Researcher: The target is a DUF1330 domain-containing protein from Alphaproteobacteria: MSERRYVRVVSLWIHPGQEAAFEAFEREAVRIMGRHGGQIDSAVRIALAEAGDPPFEVHVVSFPDRAAADSYASDPETMELRRQRAEIISRTEVLEGNPAGPYGG

The starting antibody Fv is: VH: EVQLVESGGGLVQPGGSLRLSCAASGFIYVYAPYHWVRQAPGKGLEWVASIEQYEGYPSYADSVKGRFTISADTSKNTAYLQMNSLRAEDTAVYYCARGLHERRLYWGQGTLVTVSS VL: DIQMTQSPSSLSASVGDRVTITCRASQSIYNDLAWYQQKPGKAPKLLIYSTDKLQSGVPSRFSGSRSGTDFTLTISSLQPEDFATYYCQQDNDYSWTFGQGTKVEIK

Here is the predicted structure of the unmutated complex.
């Protein structure tokens, strides 16, 4: 309970040509997220595939608990970024989870 | 099993208001967006509004901006469409739709809104 | 705003015919295109998502394809139950645009 962070796995698709804007947006989002104890634990740029519709990136995002995630979502600066997000990110899929592992190391 | 149930439709006079609800059950993708789509009698499908639940951004068709508000309560698995300043051209069946992984969409049965004197 | 131009507006065909319906996007939409079937008095039913992926339970005679901003729904061998109106749709989390629809009538 005490060390068990609230975890989301977030898949992100972007509009064509928005790669640089996405990177800038994510840096700002991480800054705001940090004020609420949140962080991107891992970010993976998905390799381009010849077929399918893979996400642009997949992020593992964590917060101390659900209330911290809610606090981030309600932050006036987060709310300010929402219109910008829609111009950059075309689709988002989110799964909730708990930390697992480690499986080595 | 997955279900979407719309409610709140009815008869209303021009200038009036209605609030539609879309109750979801059986969805395991917690933040799947909600969409409202309407279909006037004998007409095609017209998108009305969507809400992206991860960070809560709503979007609207031009025909309803300023009059309709979409919202969602993630903890209750319910989306809402507040419709104000209703007009005769808003008469339609209103469908709620919600996505699963890989863009697999589910649609509700629809709720009828009639705007007439 | 993205416009979806769907054609034809209607067509008549016989059972067993190959039917093709086309949608053109006003700008690049990548693979964000779905096809729906709607029968009178019923909610729309998703057939194809992400341009060419079949929804669970949809017969394999339905297929989708893309060339640039032109998208195609094909019914390889029309069946009596395929009498319906078909819509293309551009979709993402933030906005949707439907084509005007194509009514398929069986001769």
């Amino acid at each position: 309970m005490s060390e068990r962070r609230y975890v989301r796995v977030v898949s992100l698709w972007i509009h064509p040509g928005q790669e640089a804007a996405f990177e800038a947006f994510e840096r700002e989002a991480v800054r705001i997220m940090g004020r609420h104890g949140g962080q991107i634990d891992s970010a993976v740029r998905i390799a381009l595939a010849e077929a399918g519709d893979p996400p642009f990136e997949v992020h593992v995002v964590s917060f101390p608990d659900r209330a911290a995630a809610d606090s981030y979502a309600s932050d006036p600066e987060t709310m300010e970024l929402r219109r910008q997000r829609a111009e950059i990110i075309s689709r988002t899929e989110v799964l909730e989870g708990n930390p697992a592992g480690p499986y080595g190391g | 099993e997955v279900q979407l149930v719309e409610s709140g439709g009815g008869l209303v006079q021009p200038g009036g208001s209605l609030r539609l609800s879309c109750a979801a059950s059986g969805f395991i993708y917690v933040y799947a967006p909600y969409h409202w789509v309407r279909q006037a009698p004998g007409k095609g499908l017209e998108w009305v509004a969507s809400i992206e639940q991860y960070e809560g951004y709503p979007s609207y068709a031009d025909s309803v901006k300023g009059r309709f508000t979409i919202s969602a309560d993630t903890s209750k698995n319910t989306a809402y469409l507040q419709m104000n300043s209703l007009r005769a051209e808003d008469t339609a069946v209103y469908y709620c739709a919600r996505g699963l992984h890989e863009r697999r969409l589910y649609w509700g049965q629809g709720t009828l809104v009639t705007v007439s004197s | 705003d993205i416009q979806m131009t769907q054609s034809p507006s209607s067509l008549s065909a016989s059972v067993g015919d190959r039917v093709t319906i086309t949608c053109r996007a006003s700008q690049s939409i990548y693979n964000d295109l779905a096809w729906y079937q709607q029968k009178p008095g019923k909610a729309p039913k998703l057939l194809i998502y992400s341009t060419d992926k079949l929804q669970s339970g949809v017969p394999s005679r339905f297929s989708g394809s893309r060339s640039g901003t032109d998208f195609t729904l094909t019914i390889s061998s029309l069946q009596p139950e395929d009498f319906a109106t078909y819509y293309c749709q551009q979709d993402n989390d933030y906005s949707w645009t439907f084509g005007q629809g194509t009514k398929v009538e069986i001769k």

Where does it sit?

Modeller: On a strand running from Ser90 to Glu96, with Arg8 alongside and a helix bearing Arg82 and Arg85 nearby. Structures and outcomes here all come from computation, not measurement. H: and L: mark the binder's heavy and light chains, each numbered sequentially; unprefixed residues are the target's.

Researcher: The first candidate combines H:Tyr31Leu, H:Gly99Glu and L:Asn92Phe. H:Tyr31 hydrogen-bonds to Arg8 and lies against Val94 and Glu96, L:Asn92 touches Ser90, and H:Gly99 has no stable partner. What happens?

Modeller: Predicted affinity is higher, making this the best design so far. H:Leu31 rests on Arg8 and Val94, L:Phe92 covers His15, Ala86 and Glu87, and H:Glu99 remains unpaired. The pose shifts, losing two salt bridges but pairing the backbones of H:Val30 and Val94. No single replacement can take the credit.

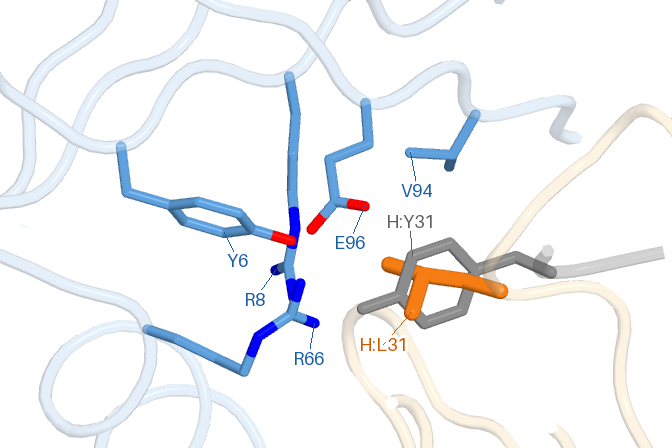
H:Tyr31Leu near Arg8, Val94 and Glu96, with the old side chain gray, the new one orange and target residues blue. These views use one predicted model apiece and draw its polar contacts as dashes; the text counts only contacts that most of the models share.

Researcher: What about H:Tyr54Glu with H:Tyr57Gln? The first ring contacts Arg8, Val10, Thr92 and Val94, the second Met79 and Arg82.

Modeller: That comes out behind in the prediction, with no reliable pose. Glutamate might seem suited to nearby arginines, but losing two rings probably costs too much packing.

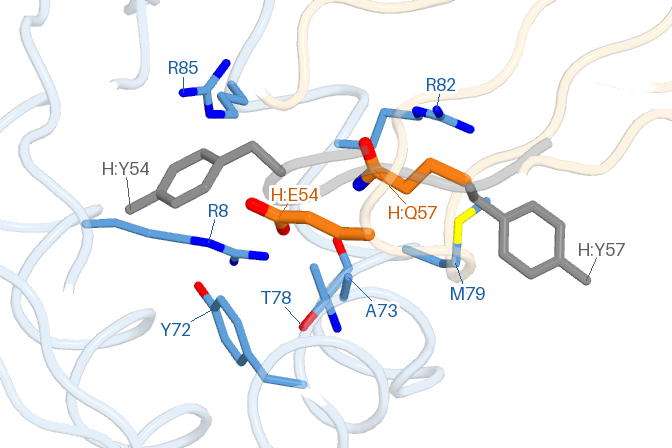
H:Tyr54Glu and H:Tyr57Gln laid onto the earlier pose, near Arg8, Met79 and Arg82.

Researcher: And H:Tyr54Leu, H:His101Lys and L:Tyr30Leu? Besides those H:Tyr54 contacts, H:His101 hydrogen-bonds to Arg91 and Glu93, and L:Tyr30 leans on His15 and Pro16.

Modeller: Predicted affinity is lower, and the placement is uncertain. Three contact points change together, so I cannot single one out.

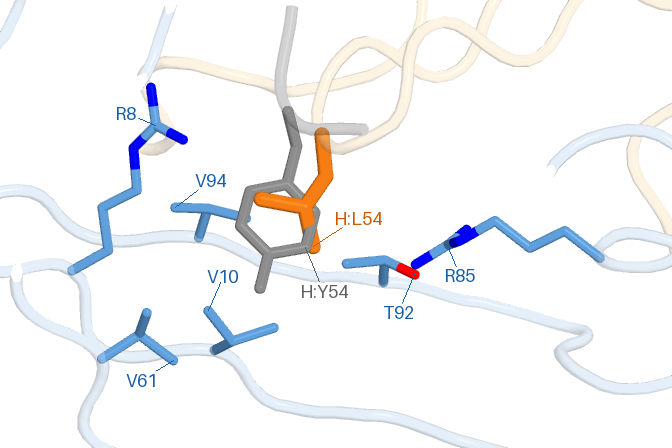
H:Tyr54Leu near Arg8, Val10, Thr92 and Val94.

Researcher: Take H:His101Lys, H:Glu102Tyr and L:Phe92Gln. H:His101 and H:Glu102 both engage Arg91 and Glu93, while L:Phe92 covers His15, Ala86 and Glu87.

Modeller: It falls far behind in the prediction, without a dependable pose. A lysine beside Arg91 and a bulky tyrosine may disturb the loop's fit to the strand.

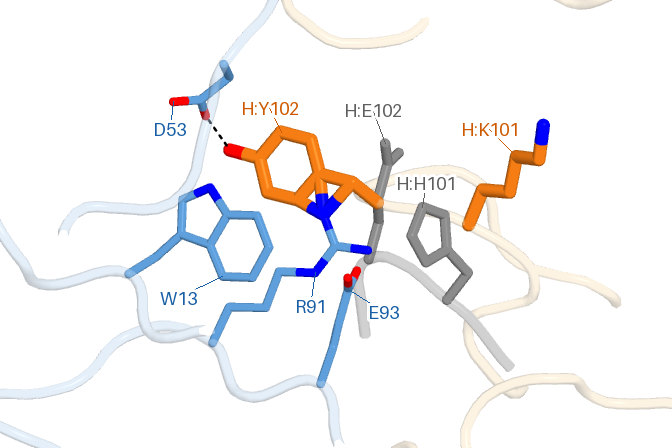
H:Glu102Tyr and H:His101Lys near Arg91 and Glu93.

Researcher: How does L:Asp93Asn fare alone? The aspartate only grazes Ala86.

Modeller: Predicted affinity is about unchanged, so the aspartate stays. Asparagine grazes Ala86 too, suggesting that this charge matters little.

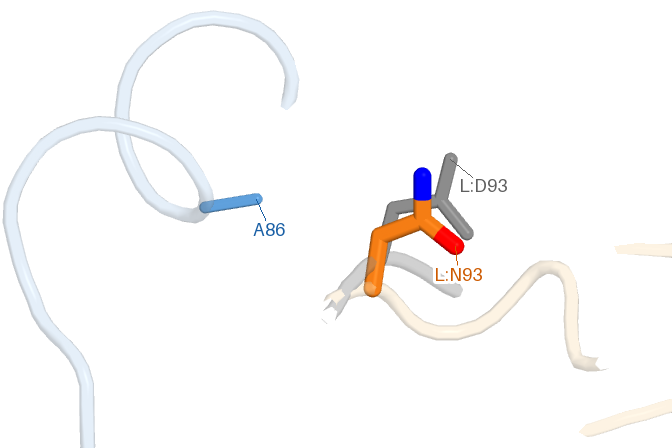
L:Asp93Asn beside Ala86.

Researcher: Suppose L:Asp93Asn comes with H:Tyr54Ser and H:Ser59Arg. H:Tyr54 still sits on Arg8 and its neighbours, and H:Ser59 hydrogen-bonds to Arg82.

Modeller: Predicted affinity is far lower, and no convincing complex emerges. Since L:Asp93Asn was neutral alone, suspicion falls on the lost ring, an arginine placed near Arg82, or both.

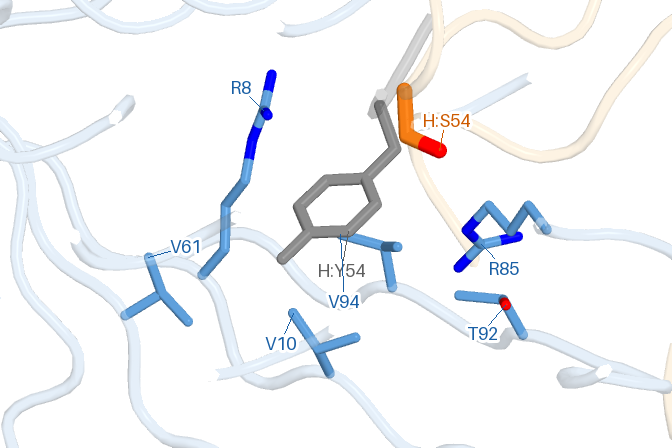
H:Tyr54Ser near Arg8, Val10, Thr92 and Val94.

Researcher: What of H:Leu31Tyr, H:Tyr54Phe and L:Tyr94Leu? The two heavy-chain residues share Arg8 and Val94, while L:Tyr94 has no lasting contact.

Modeller: This lands far behind in the prediction, its pose unresolved. The missing hydroxyl at H:54 or the extra bulk at H:31 could matter, but neither is separated from the light-chain change.

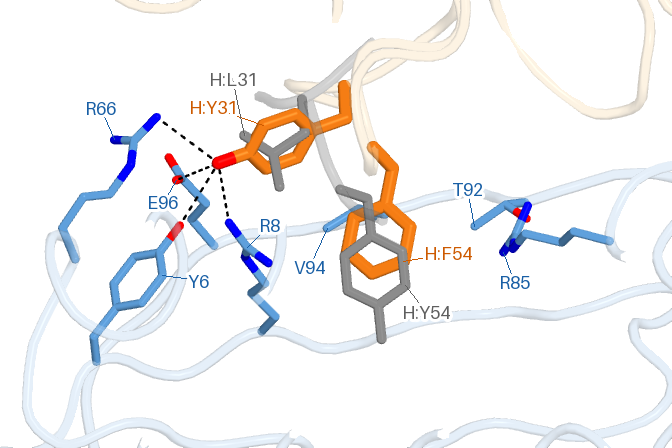
H:Tyr54Phe and H:Leu31Tyr around Arg8, Thr92 and Val94.

Researcher: Next are H:Val30Arg, H:Leu100Gly and H:Arg103Phe. H:Val30 pairs with Val94's backbone and touches Glu96, and H:Leu100 has no regular partner. H:Arg103 bonds to Ser90's backbone and lies against Arg91.

Modeller: The candidate comes out ahead in the prediction and becomes the best design so far. H:Arg30 forms a salt bridge with Glu96, H:Gly100's backbone bonds to Arg91, and H:Phe103 nestles against Trp13, Asp53 and Arg91. Trading a positive charge beside Arg91 for a ring plausibly helps, though the three effects are entangled. The light chain also gains hydrogen bonds to His15 and Gln18, while H:His101 and H:Glu102 lose theirs to Glu93.

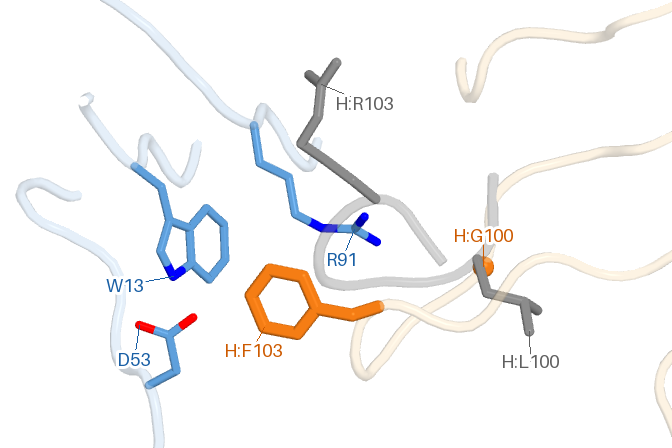
H:Arg103Phe and H:Leu100Gly near Trp13, Asp53 and Arg91, with the old binder laid onto the new pose.

Researcher: And H:Leu31Phe by itself? The leucine now touches Arg8 and Glu96.

Modeller: Predicted affinity is lower, so leucine remains. The ring reaches Arg66, Val94 and Glu96 but leaves Arg8. I infer that it fits this spot less well, despite touching more residues.

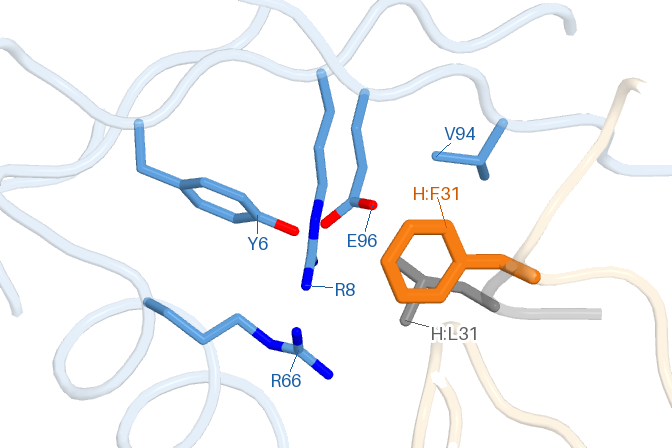
H:Leu31Phe among Arg8, Arg66, Val94 and Glu96.

Researcher: What does H:Glu102Gly do? The glutamate just brushes Glu93.

Modeller: It raises predicted affinity and is carried forward. The glycine's backbone hydrogen-bonds to Glu93. Removing the side chain probably relieves repulsion between two acids and lets the loop approach the strand.

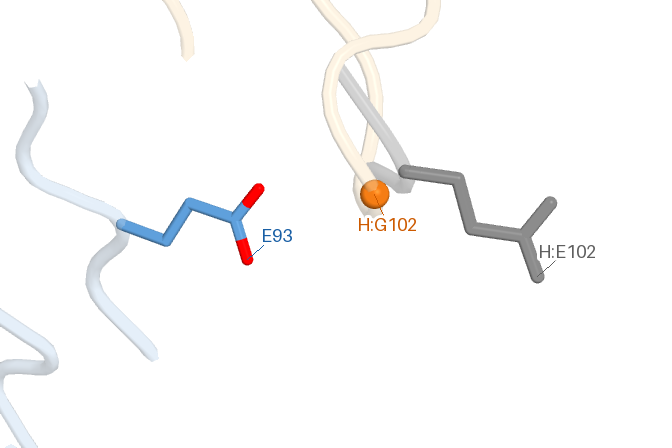
H:Glu102Gly beside Glu93.

Researcher: Consider H:Tyr29Phe with L:Asp32Thr. H:Tyr29 lies on Glu93 and Val94, and L:Asp32 hydrogen-bonds to His15.

Modeller: They finish about level in the prediction and are not adopted. H:Phe29 settles on Leu95, while L:Thr32 only skims His15 and Ser90. Either both changes are mild or they offset each other.

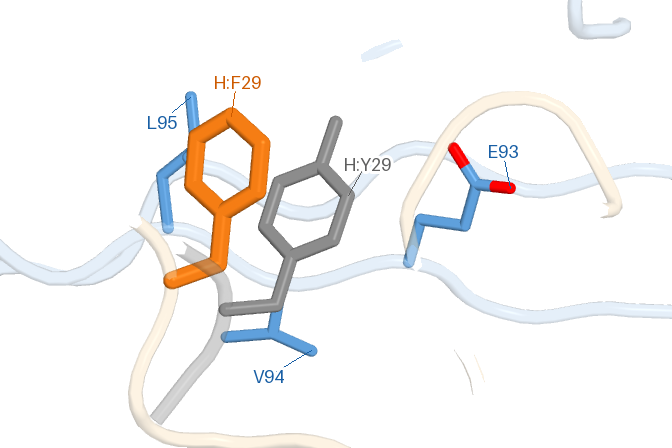
H:Tyr29Phe near Glu93, Val94 and Leu95.

Researcher: How about H:Arg104Leu, H:Leu105Glu and L:Phe92Tyr? H:Arg104 hardly reaches Arg91, H:Leu105 has no persistent contact, and L:Phe92 covers His15, Ala86 and Glu87.

Modeller: Predicted affinity drops. Neither new heavy-chain residue holds the target, and L:Tyr92 keeps His15 and Glu87. A salt bridge that H:Glu99 has by now formed with Arg91 disappears, as do the backbone bonds of H:Gly100 and H:Gly102. The loop may have lost its supporting shape.

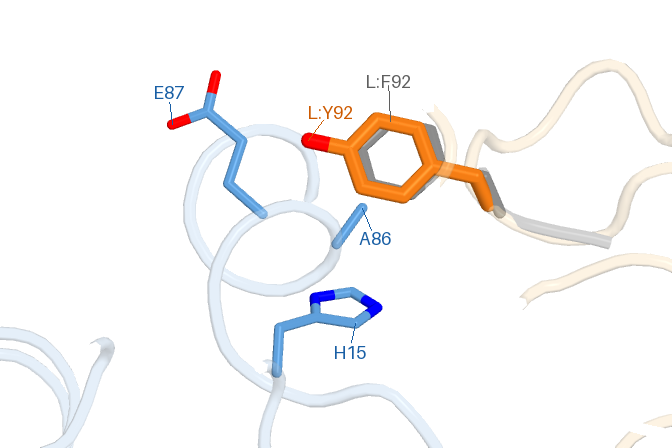
L:Phe92Tyr near His15, Ala86 and Glu87.

Researcher: Then what does L:Phe92Tyr do alone, starting from those same contacts?

Modeller: It roughly ties in the prediction, and phenylalanine stays. Tyrosine again touches His15 and Glu87, while L:Tyr30 loses Glu87. This points to H:Arg104Leu, H:Leu105Glu or both as the source of the previous drop.

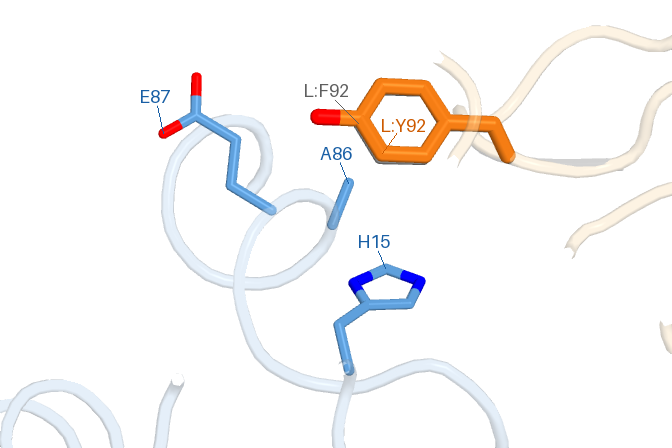
L:Phe92Tyr on its own, beside His15, Ala86 and Glu87.

Researcher: Now H:Ala32Phe with H:Glu55Asp. The alanine makes no steady contact, and the glutamate forms a salt bridge with Arg85.

Modeller: The pair comes out ahead in the prediction, giving a new best design so far. H:Phe32 lies against Glu93, and the shorter H:Asp55 pairs with Arg82 instead. Added packing, a better-placed charge or both could be responsible.

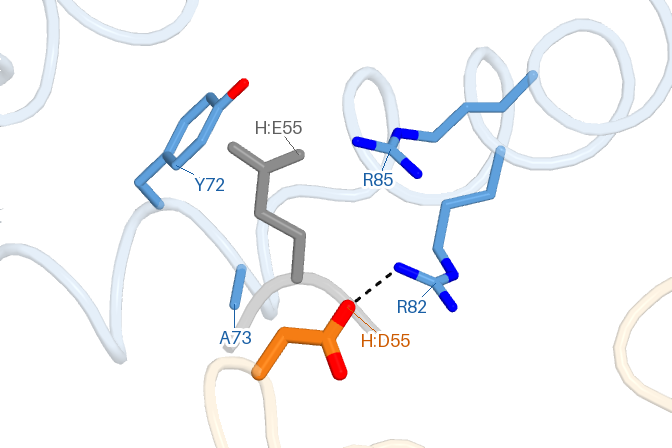
H:Glu55Asp near Arg82 and Arg85.

Researcher: What about L:Phe92Val, at the ring covering His15, Ala86 and Glu87?

Modeller: Predicted affinity hardly moves, and the replacement is not kept. Valine has no stable contact, and neighbouring light-chain hydrogen bonds to His15 and Glu87 vanish, while H:Phe32 gains Leu95. The contacts do not explain the tie well, but the ring appears dispensable.

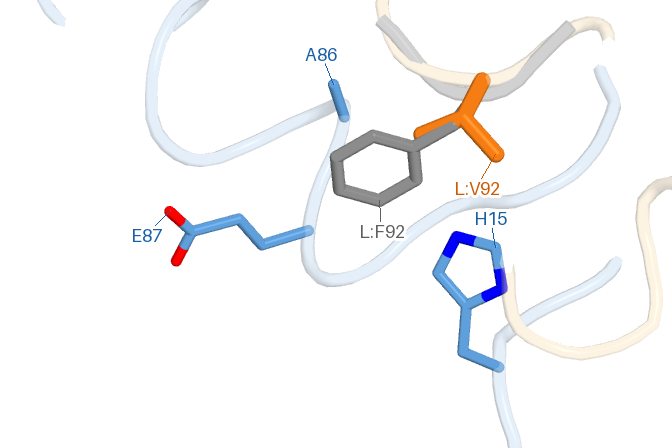
L:Phe92Val near His15, Ala86 and Glu87.

Researcher: And H:Leu31Arg with H:Tyr54Asn? The leucine now rests on Val94 and Glu96. H:Tyr54 has a backbone hydrogen bond with Arg8 and contacts Thr92 and Val94.

Modeller: That candidate trails in the prediction. H:Arg31 gains a salt bridge to Glu96 but sits close to Arg8 and Arg66, and H:Asn54 retains only Val94. Repulsion and lost packing may outweigh the new bridge.

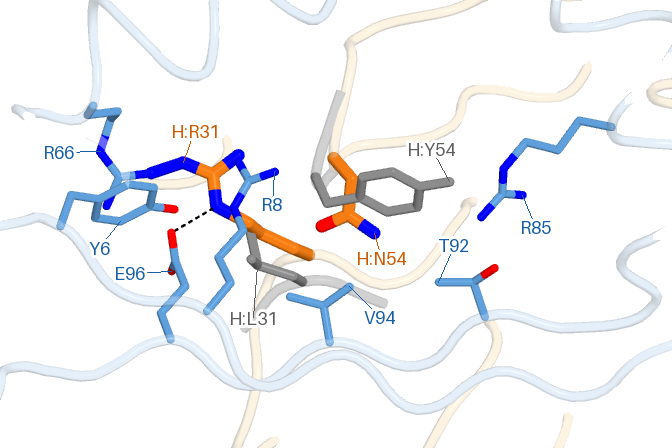
H:Leu31Arg and H:Tyr54Asn near Arg8, Arg66, Val94 and Glu96.

Researcher: How does H:Phe32Pro fare? The phenylalanine lies against Glu93.

Modeller: Predicted affinity is lower. Proline makes no lasting contact, though H:Tyr29 picks up Glu93. The ring probably contributes useful packing, and proline may also constrain the loop.

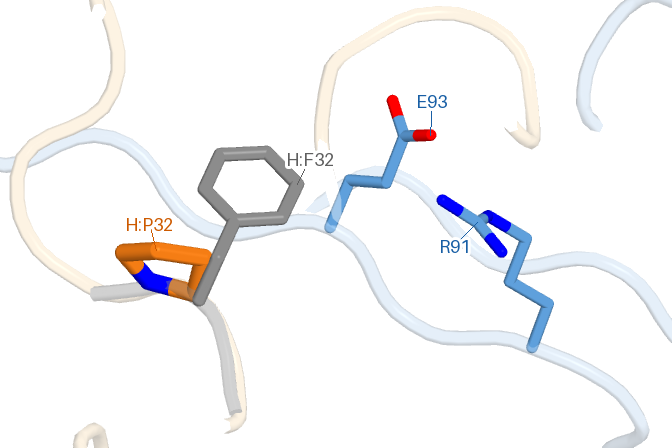
H:Phe32Pro near Arg91 and Glu93.

Researcher: What about H:Leu31Trp, H:Gly102Tyr and L:Tyr30His? H:Leu31 touches Val94 and Glu96, and H:Gly102's backbone bonds to Glu93. L:Tyr30 rests on His15 and hydrogen-bonds to Gln18 and Glu87.

Modeller: It comes out far behind in the prediction. H:Trp31 adds contact with Arg66 and a hydrogen bond to Glu96, but H:Tyr102 loses the backbone bond and L:His30 loses Gln18. Bulk at H:31 and H:102 plausibly hurts, in keeping with earlier candidates.

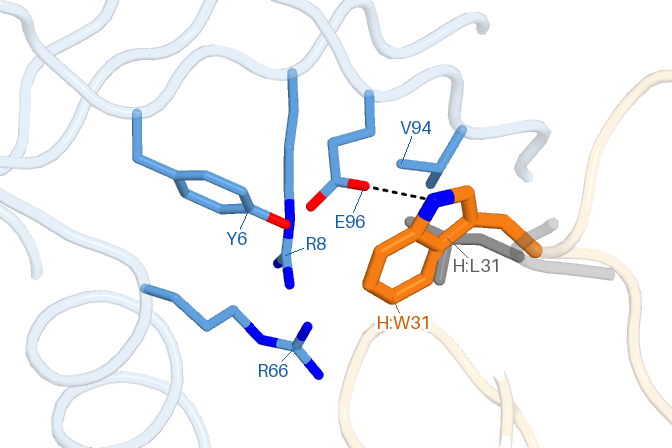
H:Leu31Trp near Arg66, Val94 and Glu96.

Researcher: Which design is best overall?

Modeller: The one reached with H:Ala32Phe and H:Glu55Asp. It has a confidently modelled interface and far higher predicted affinity than the start. Its sequence is: VH: EVQLVESGGGLVQPGGSLRLSCAASGFIYRLFPYHWVRQAPGKGLEWVASIEQYDGYPSYADSVKGRFTISADTSKNTAYLQMNSLRAEDTAVYYCAREGHGFRLYWGQGTLVTVSS VL: DIQMTQSPSSLSASVGDRVTITCRASQSIYNDLAWYQQKPGKAPKLLIYSTDKLQSGVPSRFSGSRSGTDFTLTISSLQPEDFATYYCQQDFDYSWTFGQGTKVEIK

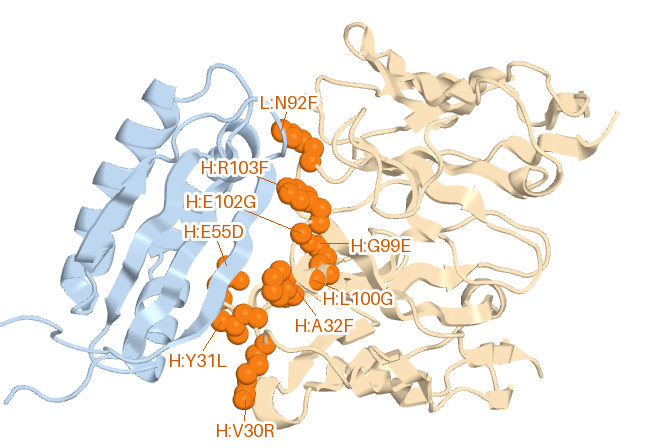
The final complex, with the target pale blue, the binder pale orange and side chains that differ from the start as orange spheres.

Researcher: So what does this target want from a binder?

Modeller: The predictions favor close cover of the strand from Arg91 to Glu96. Glycines at H:100 and H:102 offer backbone hydrogen bonds to Arg91 and Glu93, supported by H:Glu99 and H:His101. Rings suit H:32, against Glu93, and H:103, beside Trp13 and Arg91. Leucine is preferred at H:31, over Val94. Tyrosine is worth keeping at H:54, since every candidate lacking it fell behind, though always with other changes.

Around the strand, the favored design meets Arg82 with an acid at H:55 and a ring at H:57, and reaches His15, Gln18 and Glu87 with L:Tyr30. L:92 and L:93 appear more tolerant. The predictions discourage large rings at H:31, proline at H:32 and glutamate at H:102. Less directly, they argue against bulk at H:102, positive charges beside the target's arginines, and altering H:Arg104 and H:Leu105 together, however little those two touch the target.